# A helical minibinder on an RNA recognition motif of CPEB4

The starting design was a 75-residue minibinder that laid its first and third helices against an RNA recognition motif of human cytoplasmic polyadenylation element-binding protein 4 (CPEB4). All structures here were modelled, and every effect on binding is a prediction drawn from them, not a measurement.

Target: RKVFVGGLPPDIDEDEITASFRRFGPLIVDWPHKAESKSYFPPKGYAFLLFQDESSVQALIDACIEEDGKLYLCVSSPTIKDKPVQIRPWNL

Starting design: SNEEEDYREIVEVLIDEVEFMINRAKKAGFKKVKKFKRIKKELKKLKKGPPDYDRVDELMEEAAKLWKEMKAQQQ

Backbone model:
Amino acid sequence: RKVFVGGLPPDIDEDEITASFRRFGPLIVDWPHKAESKSYFPPKGYAFLLFQDESSVQALIDACIEEDGKLYLCVSSPTIKDKPVQIRPWNL
Amino acid sequence: SNEEEDYREIVEVLIDEVEFMINRAKKAGFKKVKKFKRIKKELKKLKKGPPDYDRVDELMEEAAKLWKEMKAQQQ
């Protein structure tokens, strides 16, 4: 149910990440090695998606383009349109 | 260990992202391209060492601030 997303636009925020992946089902954005509890900003450049349903993970994988053995999906931010980000199901 | 492998994979992806930023900074004529290059160099060093997510995250926050500065100057 956990998916790694890497290469996110540097200016994307958590709400924009959620919106980019919401079509695959309910999810939350997470960083399991989190900064201190007083952190005001999540880490930049990557995120973990925690989907409620395993079918959402499969739907996301099915929407990706595979290139050189890696899965990509385009994500946008205010400064970058259609940036390919790497998608990786995260084994836990 | 799996945790060390996960760390290295994350850092490798982030190195690629800073390379993306360097390429865009060069095309934009951004005066602080060298600061992006320093961040990439430091990330490569951290990839070879024991996991240090705090330092990795700090470097990426610095890169994101430089990116925002660059974009503001292009407006």

Helix 1 crossed the target's β-sheet, setting binder I10 among the target's aromatic F4, Y46, F48 and W90. Helix 3 followed the neighbouring loops, where binder M60, E61 and A64 lined target K44, and binder W67 rested on target P10 and I80.

## Helix 1 across the sheet

The first design combined V13→S, L14→Y, E17→Q and M21→W. Binder V13 had touched target F4 and G6, L14 target G45 and Y46, E17 target G7, and M21 target P10. The predicted effect was strongly negative. The binder could not be placed reliably, so its new contacts were unknown. Stripping hydrophobic surface from one site while adding bulk at others may have spoiled the fit.

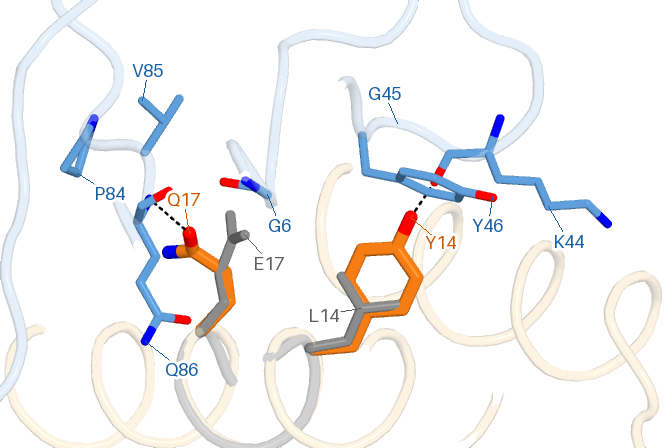
Binder E17→Q and L14→Y near target G6, Y46 and Q86, with the old binder laid onto the new pose, old side chains gray, new ones orange and target residues blue. These views use one predicted model apiece and draw its polar contacts as dashes; a bond that most other predictions lack is treated as absent in the text.

Next came I10→M, M21→W, M60→L and W67→L. Binder I10 had occupied the aromatic patch, M21 had touched target P10, M60 had met target K44, and W67 had covered target P10 and I80 while hydrogen-bonding to T79. This design was predicted to bind far more weakly than the start. In a shifted pose, binder M10 kept only target F4 and Y46, W21 met target K83, L60 touched target K44 and Y46, and L67 found no lasting partner. Thinner packing at both sheet and loops was a plausible cause.

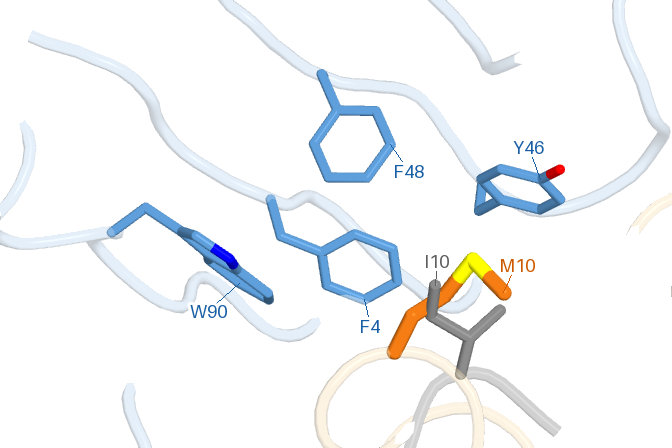
Binder I10→M beside target F4, Y46, F48 and W90.

E17→N alone shortened and neutralized the side chain over target G7. The predicted effect was probably negative, so the start remained the running best. Binder N17 hydrogen-bonded to target K83 and the P84 backbone and touched Q86, but the binder slid, losing contacts with target G6 and G45. The new bonds may not have repaid that loss.

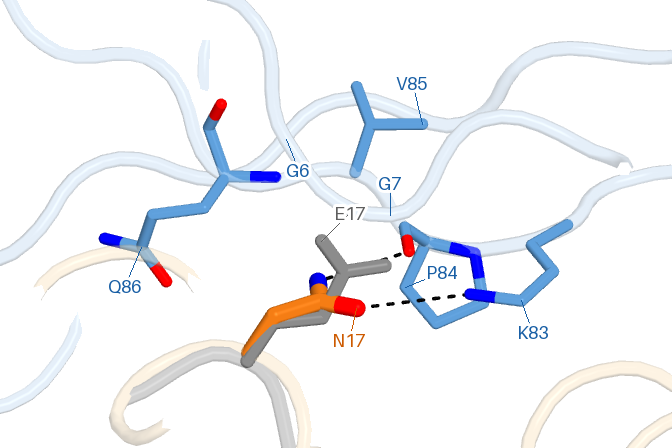
Binder E17→N near target G7, K83, P84 and Q86, with the old binder superposed on the new pose.

## The aromatic patch and the loop at target G7

The following design carried E9→F, R24→N, K71→I and Q74→L. Binder E9 had formed a salt bridge with target R88 and K71 had leaned on target T79, while R24 and Q74 had no consistent contact. It was predicted to bind more tightly and became the running best. Binder F9 nestled against target F4, Q86, R88 and W90, I71 stayed on target T79, and the other two remained unengaged. A phenyl ring suits both aromatic neighbours and arginine's flat face, making F9 a likely contributor, though it was not tested alone.

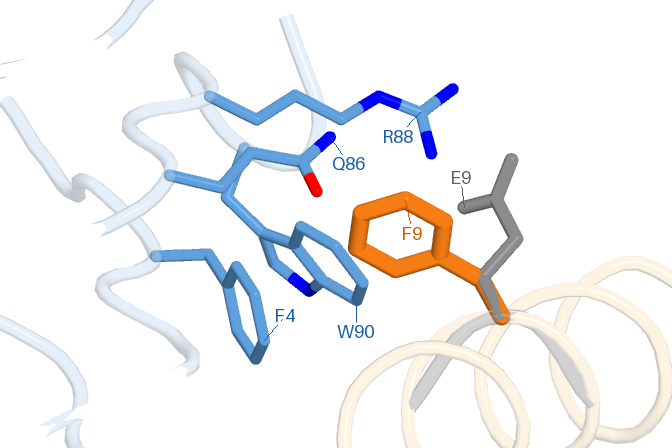
Binder E9→F among target F4, Q86, R88 and W90.

On that background came F9→E, E17→N and E61→A. Binder F9 had sat on the aromatic patch, E17 had touched target G7 and by now paired with K83, and E61 had lain against target K44. The predicted effect was large and negative. Binder E9 kept only target W90, A61 met target P10, and N17 again reached target K83, P84 and Q86 as the pose moved. The resemblance to E17→N alone suggested the same slippage of helix 1.

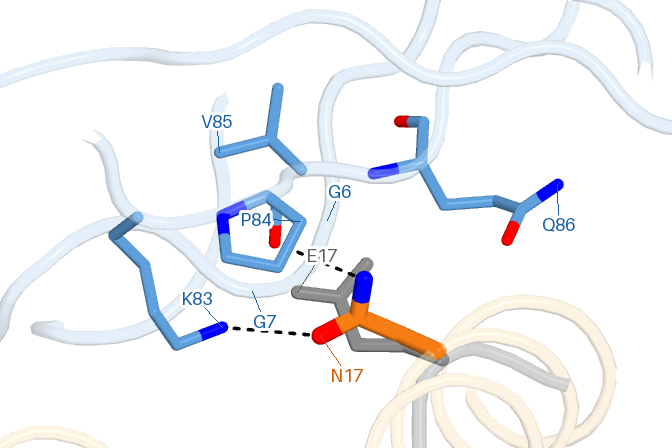
Binder E17→N with target G6, G7, K83 and P84, the old binder overlaid on the new pose.

Another design joined F9→Q, L43→Y, D57→E and E61→D. Besides the ring on the aromatic patch, it replaced binder D57, which touched target P43 and hydrogen-bonded to Y46, and binder E61, on target K44. Binder L43, in helix 2, had no regular partner. Binding was predicted to be much weaker, and no dependable pose emerged. Losing the ring or resizing the acids could have been responsible, but there were no contacts to judge by.

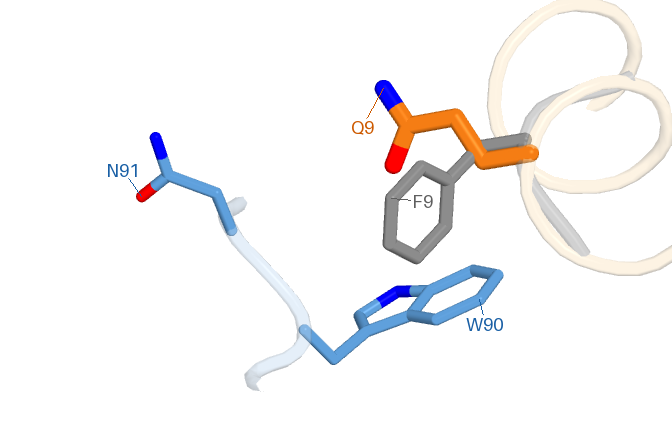
Binder F9→Q near target W90 and N91, with the old binder laid onto the new pose.

I10→F, V13→L, E17→N and Y53→K were then made together. Binder I10 had sat among the aromatics, V13 over target F4 and G6, E17 by target G7 and K83, and Y53 against target H33. The predicted effect was strongly negative. The placement was again uncertain, so crowding of the sheet by larger side chains was only a guess.

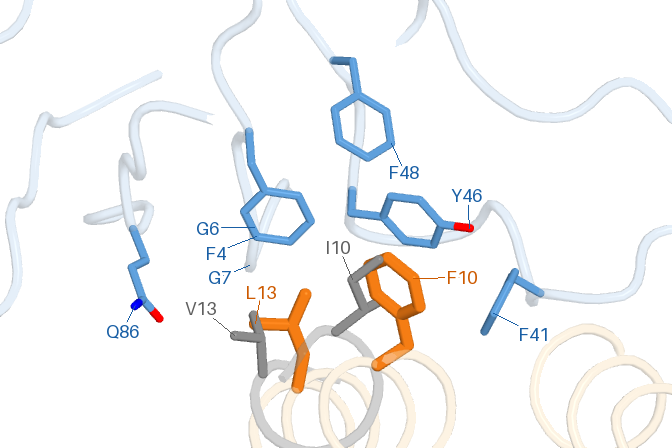
Binder I10→F and V13→L near target F4, G6, Y46 and F48.

The next design combined E17→N, E19→Q and E61→A. Binder E17 had engaged target G7 and K83, E61 had touched target K44, and E19 had no stable contact. It was predicted to bind more tightly, and all three substitutions joined the running best. Binder N17 stayed on target G7 and hydrogen-bonded to K83 and the L8 backbone, while A61 only grazed target K44 and Q19 stayed free. E17→N and E61→A had fared badly alongside F9→E, so perhaps F9 held the helix where the short amide could reach the loop, although E19→Q also distinguished the two designs.

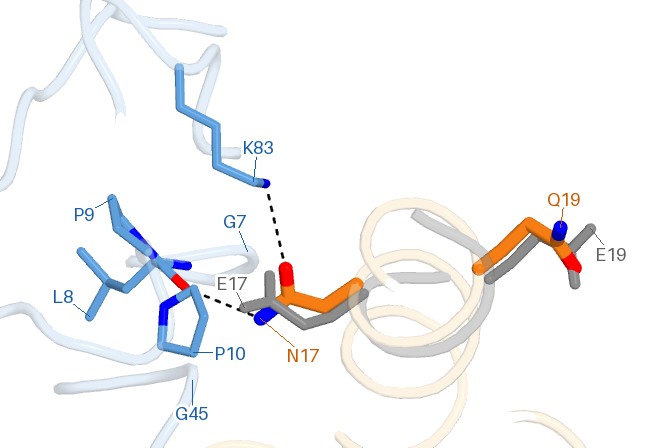
Binder E17→N and E19→Q, with target G7, L8, P10 and K83.

## The amino-terminal end of helix 1

E4→Y, Y7→W, F9→E and F20→W followed. Binder E4 and Y7 had made no persistent contact, F9 had covered the aromatic patch, and F20 had rested on target I80 and K83. This design was predicted to bind much more weakly. Binder E9 regained the salt bridge to target R88 and touched W90, but left F4 and Q86. Binder W20 kept its predecessor's partners, Y4 and W7 found none, and D57 lost its hydrogen bond to target Y46. The salt bridge may have been a poor trade for the ring.

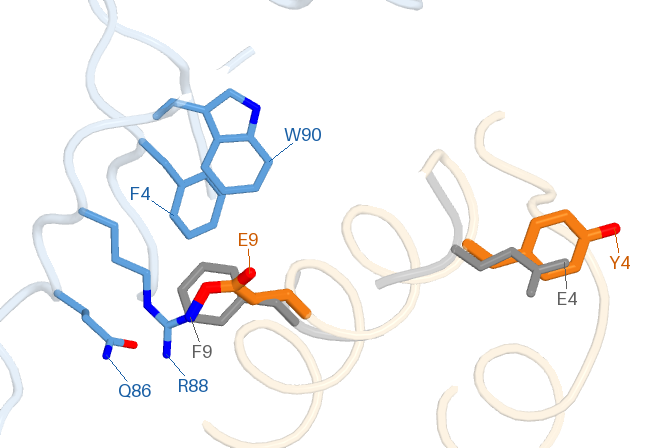
Binder F9→E and E4→Y, with target F4, Q86, R88 and W90.

E3→Y changed a single binder residue that had no settled contact with the target. The predicted effect was strongly negative. Binder Y3 lay against target E36 and hydrogen-bonded to its backbone, but in a different pose. The tyrosine may have favored a competing, poorer arrangement.

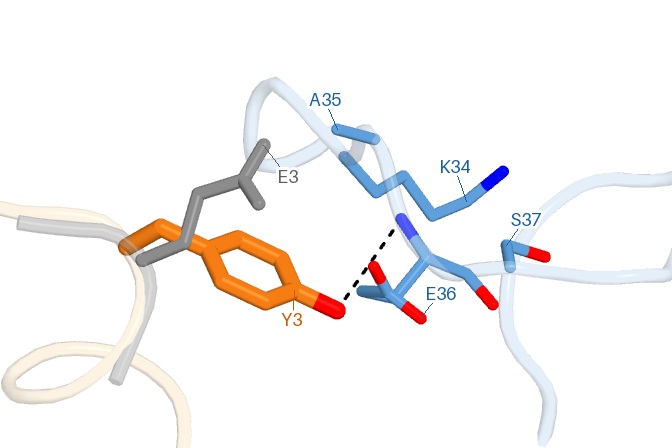
Binder E3→Y beside target K34, A35, E36 and S37, with the old binder superposed on the new pose.

E4→Y changed the neighbouring binder residue, which likewise lacked a regular partner. The predicted effect was positive, and this became the running best. Binder Y4 made no lasting contact either, so the contacts did not explain the gain.

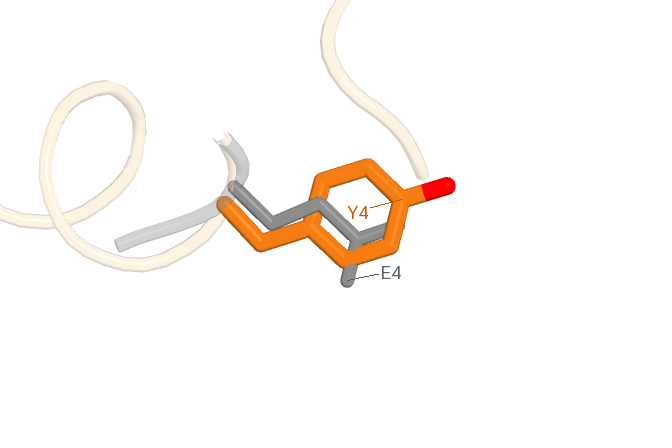
Binder E4→Y, with no target residue near enough to be drawn.

## Around target W90 and F4

D6→N neutralized the binder aspartate lying against target W90. The design was predicted to bind more weakly. Binder N6 still touched that ring. Elsewhere, binder I10 picked up target F48, and Y53 and D54 gained hydrogen bonds to target H33 and S37, while binder E58 left target Y40. These scattered changes offered no clear explanation.

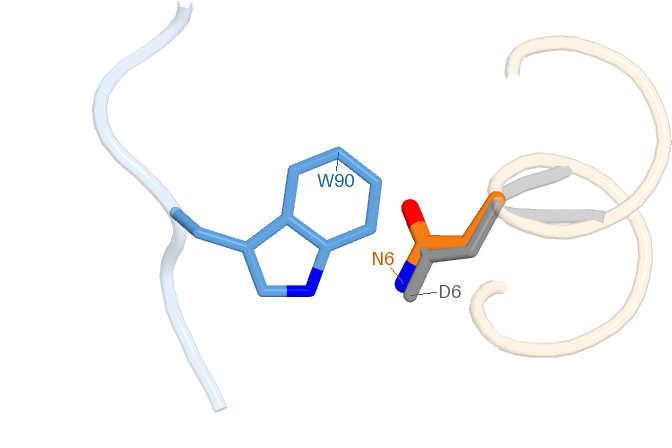
Binder D6→N against target W90.

V13→L enlarged the binder side chain over target F4 and G6. Here the predicted effect was negative. Binder L13 kept target F4 but exchanged G6 for Q86, and binder D57 gained a salt bridge to target K38. Glycine lets a helix approach a strand closely, and compact valine probably fitted that space better.

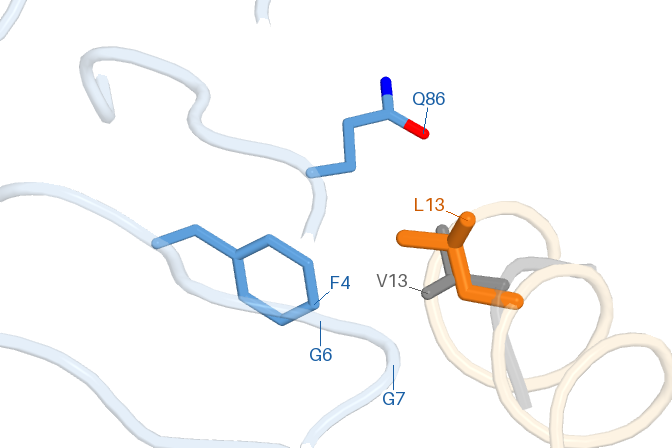
Binder V13→L over target F4, G6, G7 and Q86.

A further design carried D6→L, F9→V, F20→W and M21→R. Binder D6 had touched target W90, F9 the aromatic patch with target Q86 and R88, F20 target I80 and K83, and M21 target P10. Predicted binding was far weaker. Binder L6 added target F48, V9 no longer reached target Q86, and W20 and R21 kept the old partners. Binder N17 gained a hydrogen bond to the target G7 backbone but lost the one to K83, and binder I10 left target W90. Looser packing around the smaller V9 may have contributed, though no substitution could be singled out.

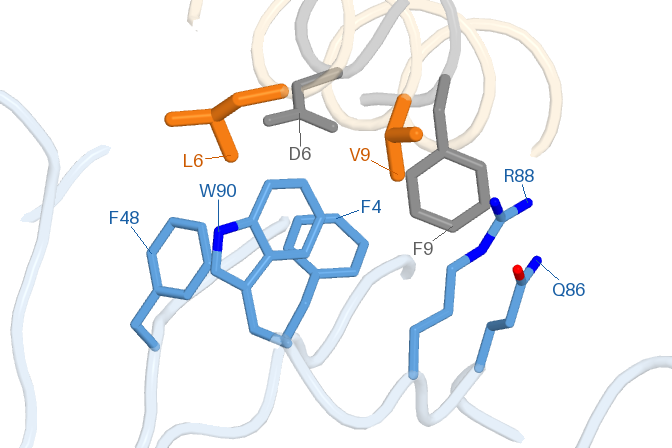
Binder F9→V and D6→L among target F4, F48, Q86, R88 and W90.

## The whole interface

The best design overall carried E4→Y, E9→F, E17→N, E19→Q, R24→N, E61→A, K71→I and Q74→L. It was predicted to bind far more tightly than the start, with a confidently modelled interface.

Final design: SNEYEDYRFIVEVLIDNVQFMINNAKKAGFKKVKKFKRIKKELKKLKKGPPDYDRVDELMAEAAKLWKEMIAQLQ

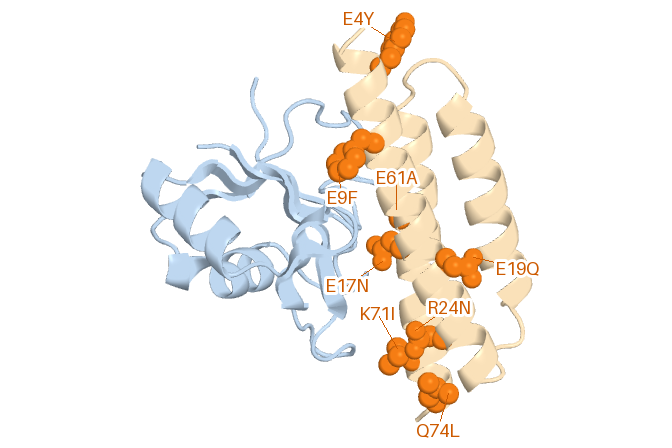
The final complex, with the target pale blue, the binder pale orange and side chains that differ from the start as orange spheres.

The predictions favor a closely fitted hydrophobic face on binder helix 1: an aromatic ring at position 9 against target F4, Q86, R88 and W90, isoleucine at 10 among the aromatics, and compact valine at 13 over target G6. Binder L14, F20 and M21 extend that face toward the loops. Asparagine at 17 can bond to target L8 and K83, but featured in an improvement only with binder F9 present.

On helix 3, the favored design keeps binder D57 bonded to target Y46, M60 and A64 along target K44, and W67 across target P10, T79 and I80, although none was tested alone. The predictions argue against giving up the ring at binder position 9, enlarging 13, replacing the aspartate at 6 or putting tyrosine at 3, and against new hydrogen bonds that come at the cost of moving helix 1 from its seat on the sheet.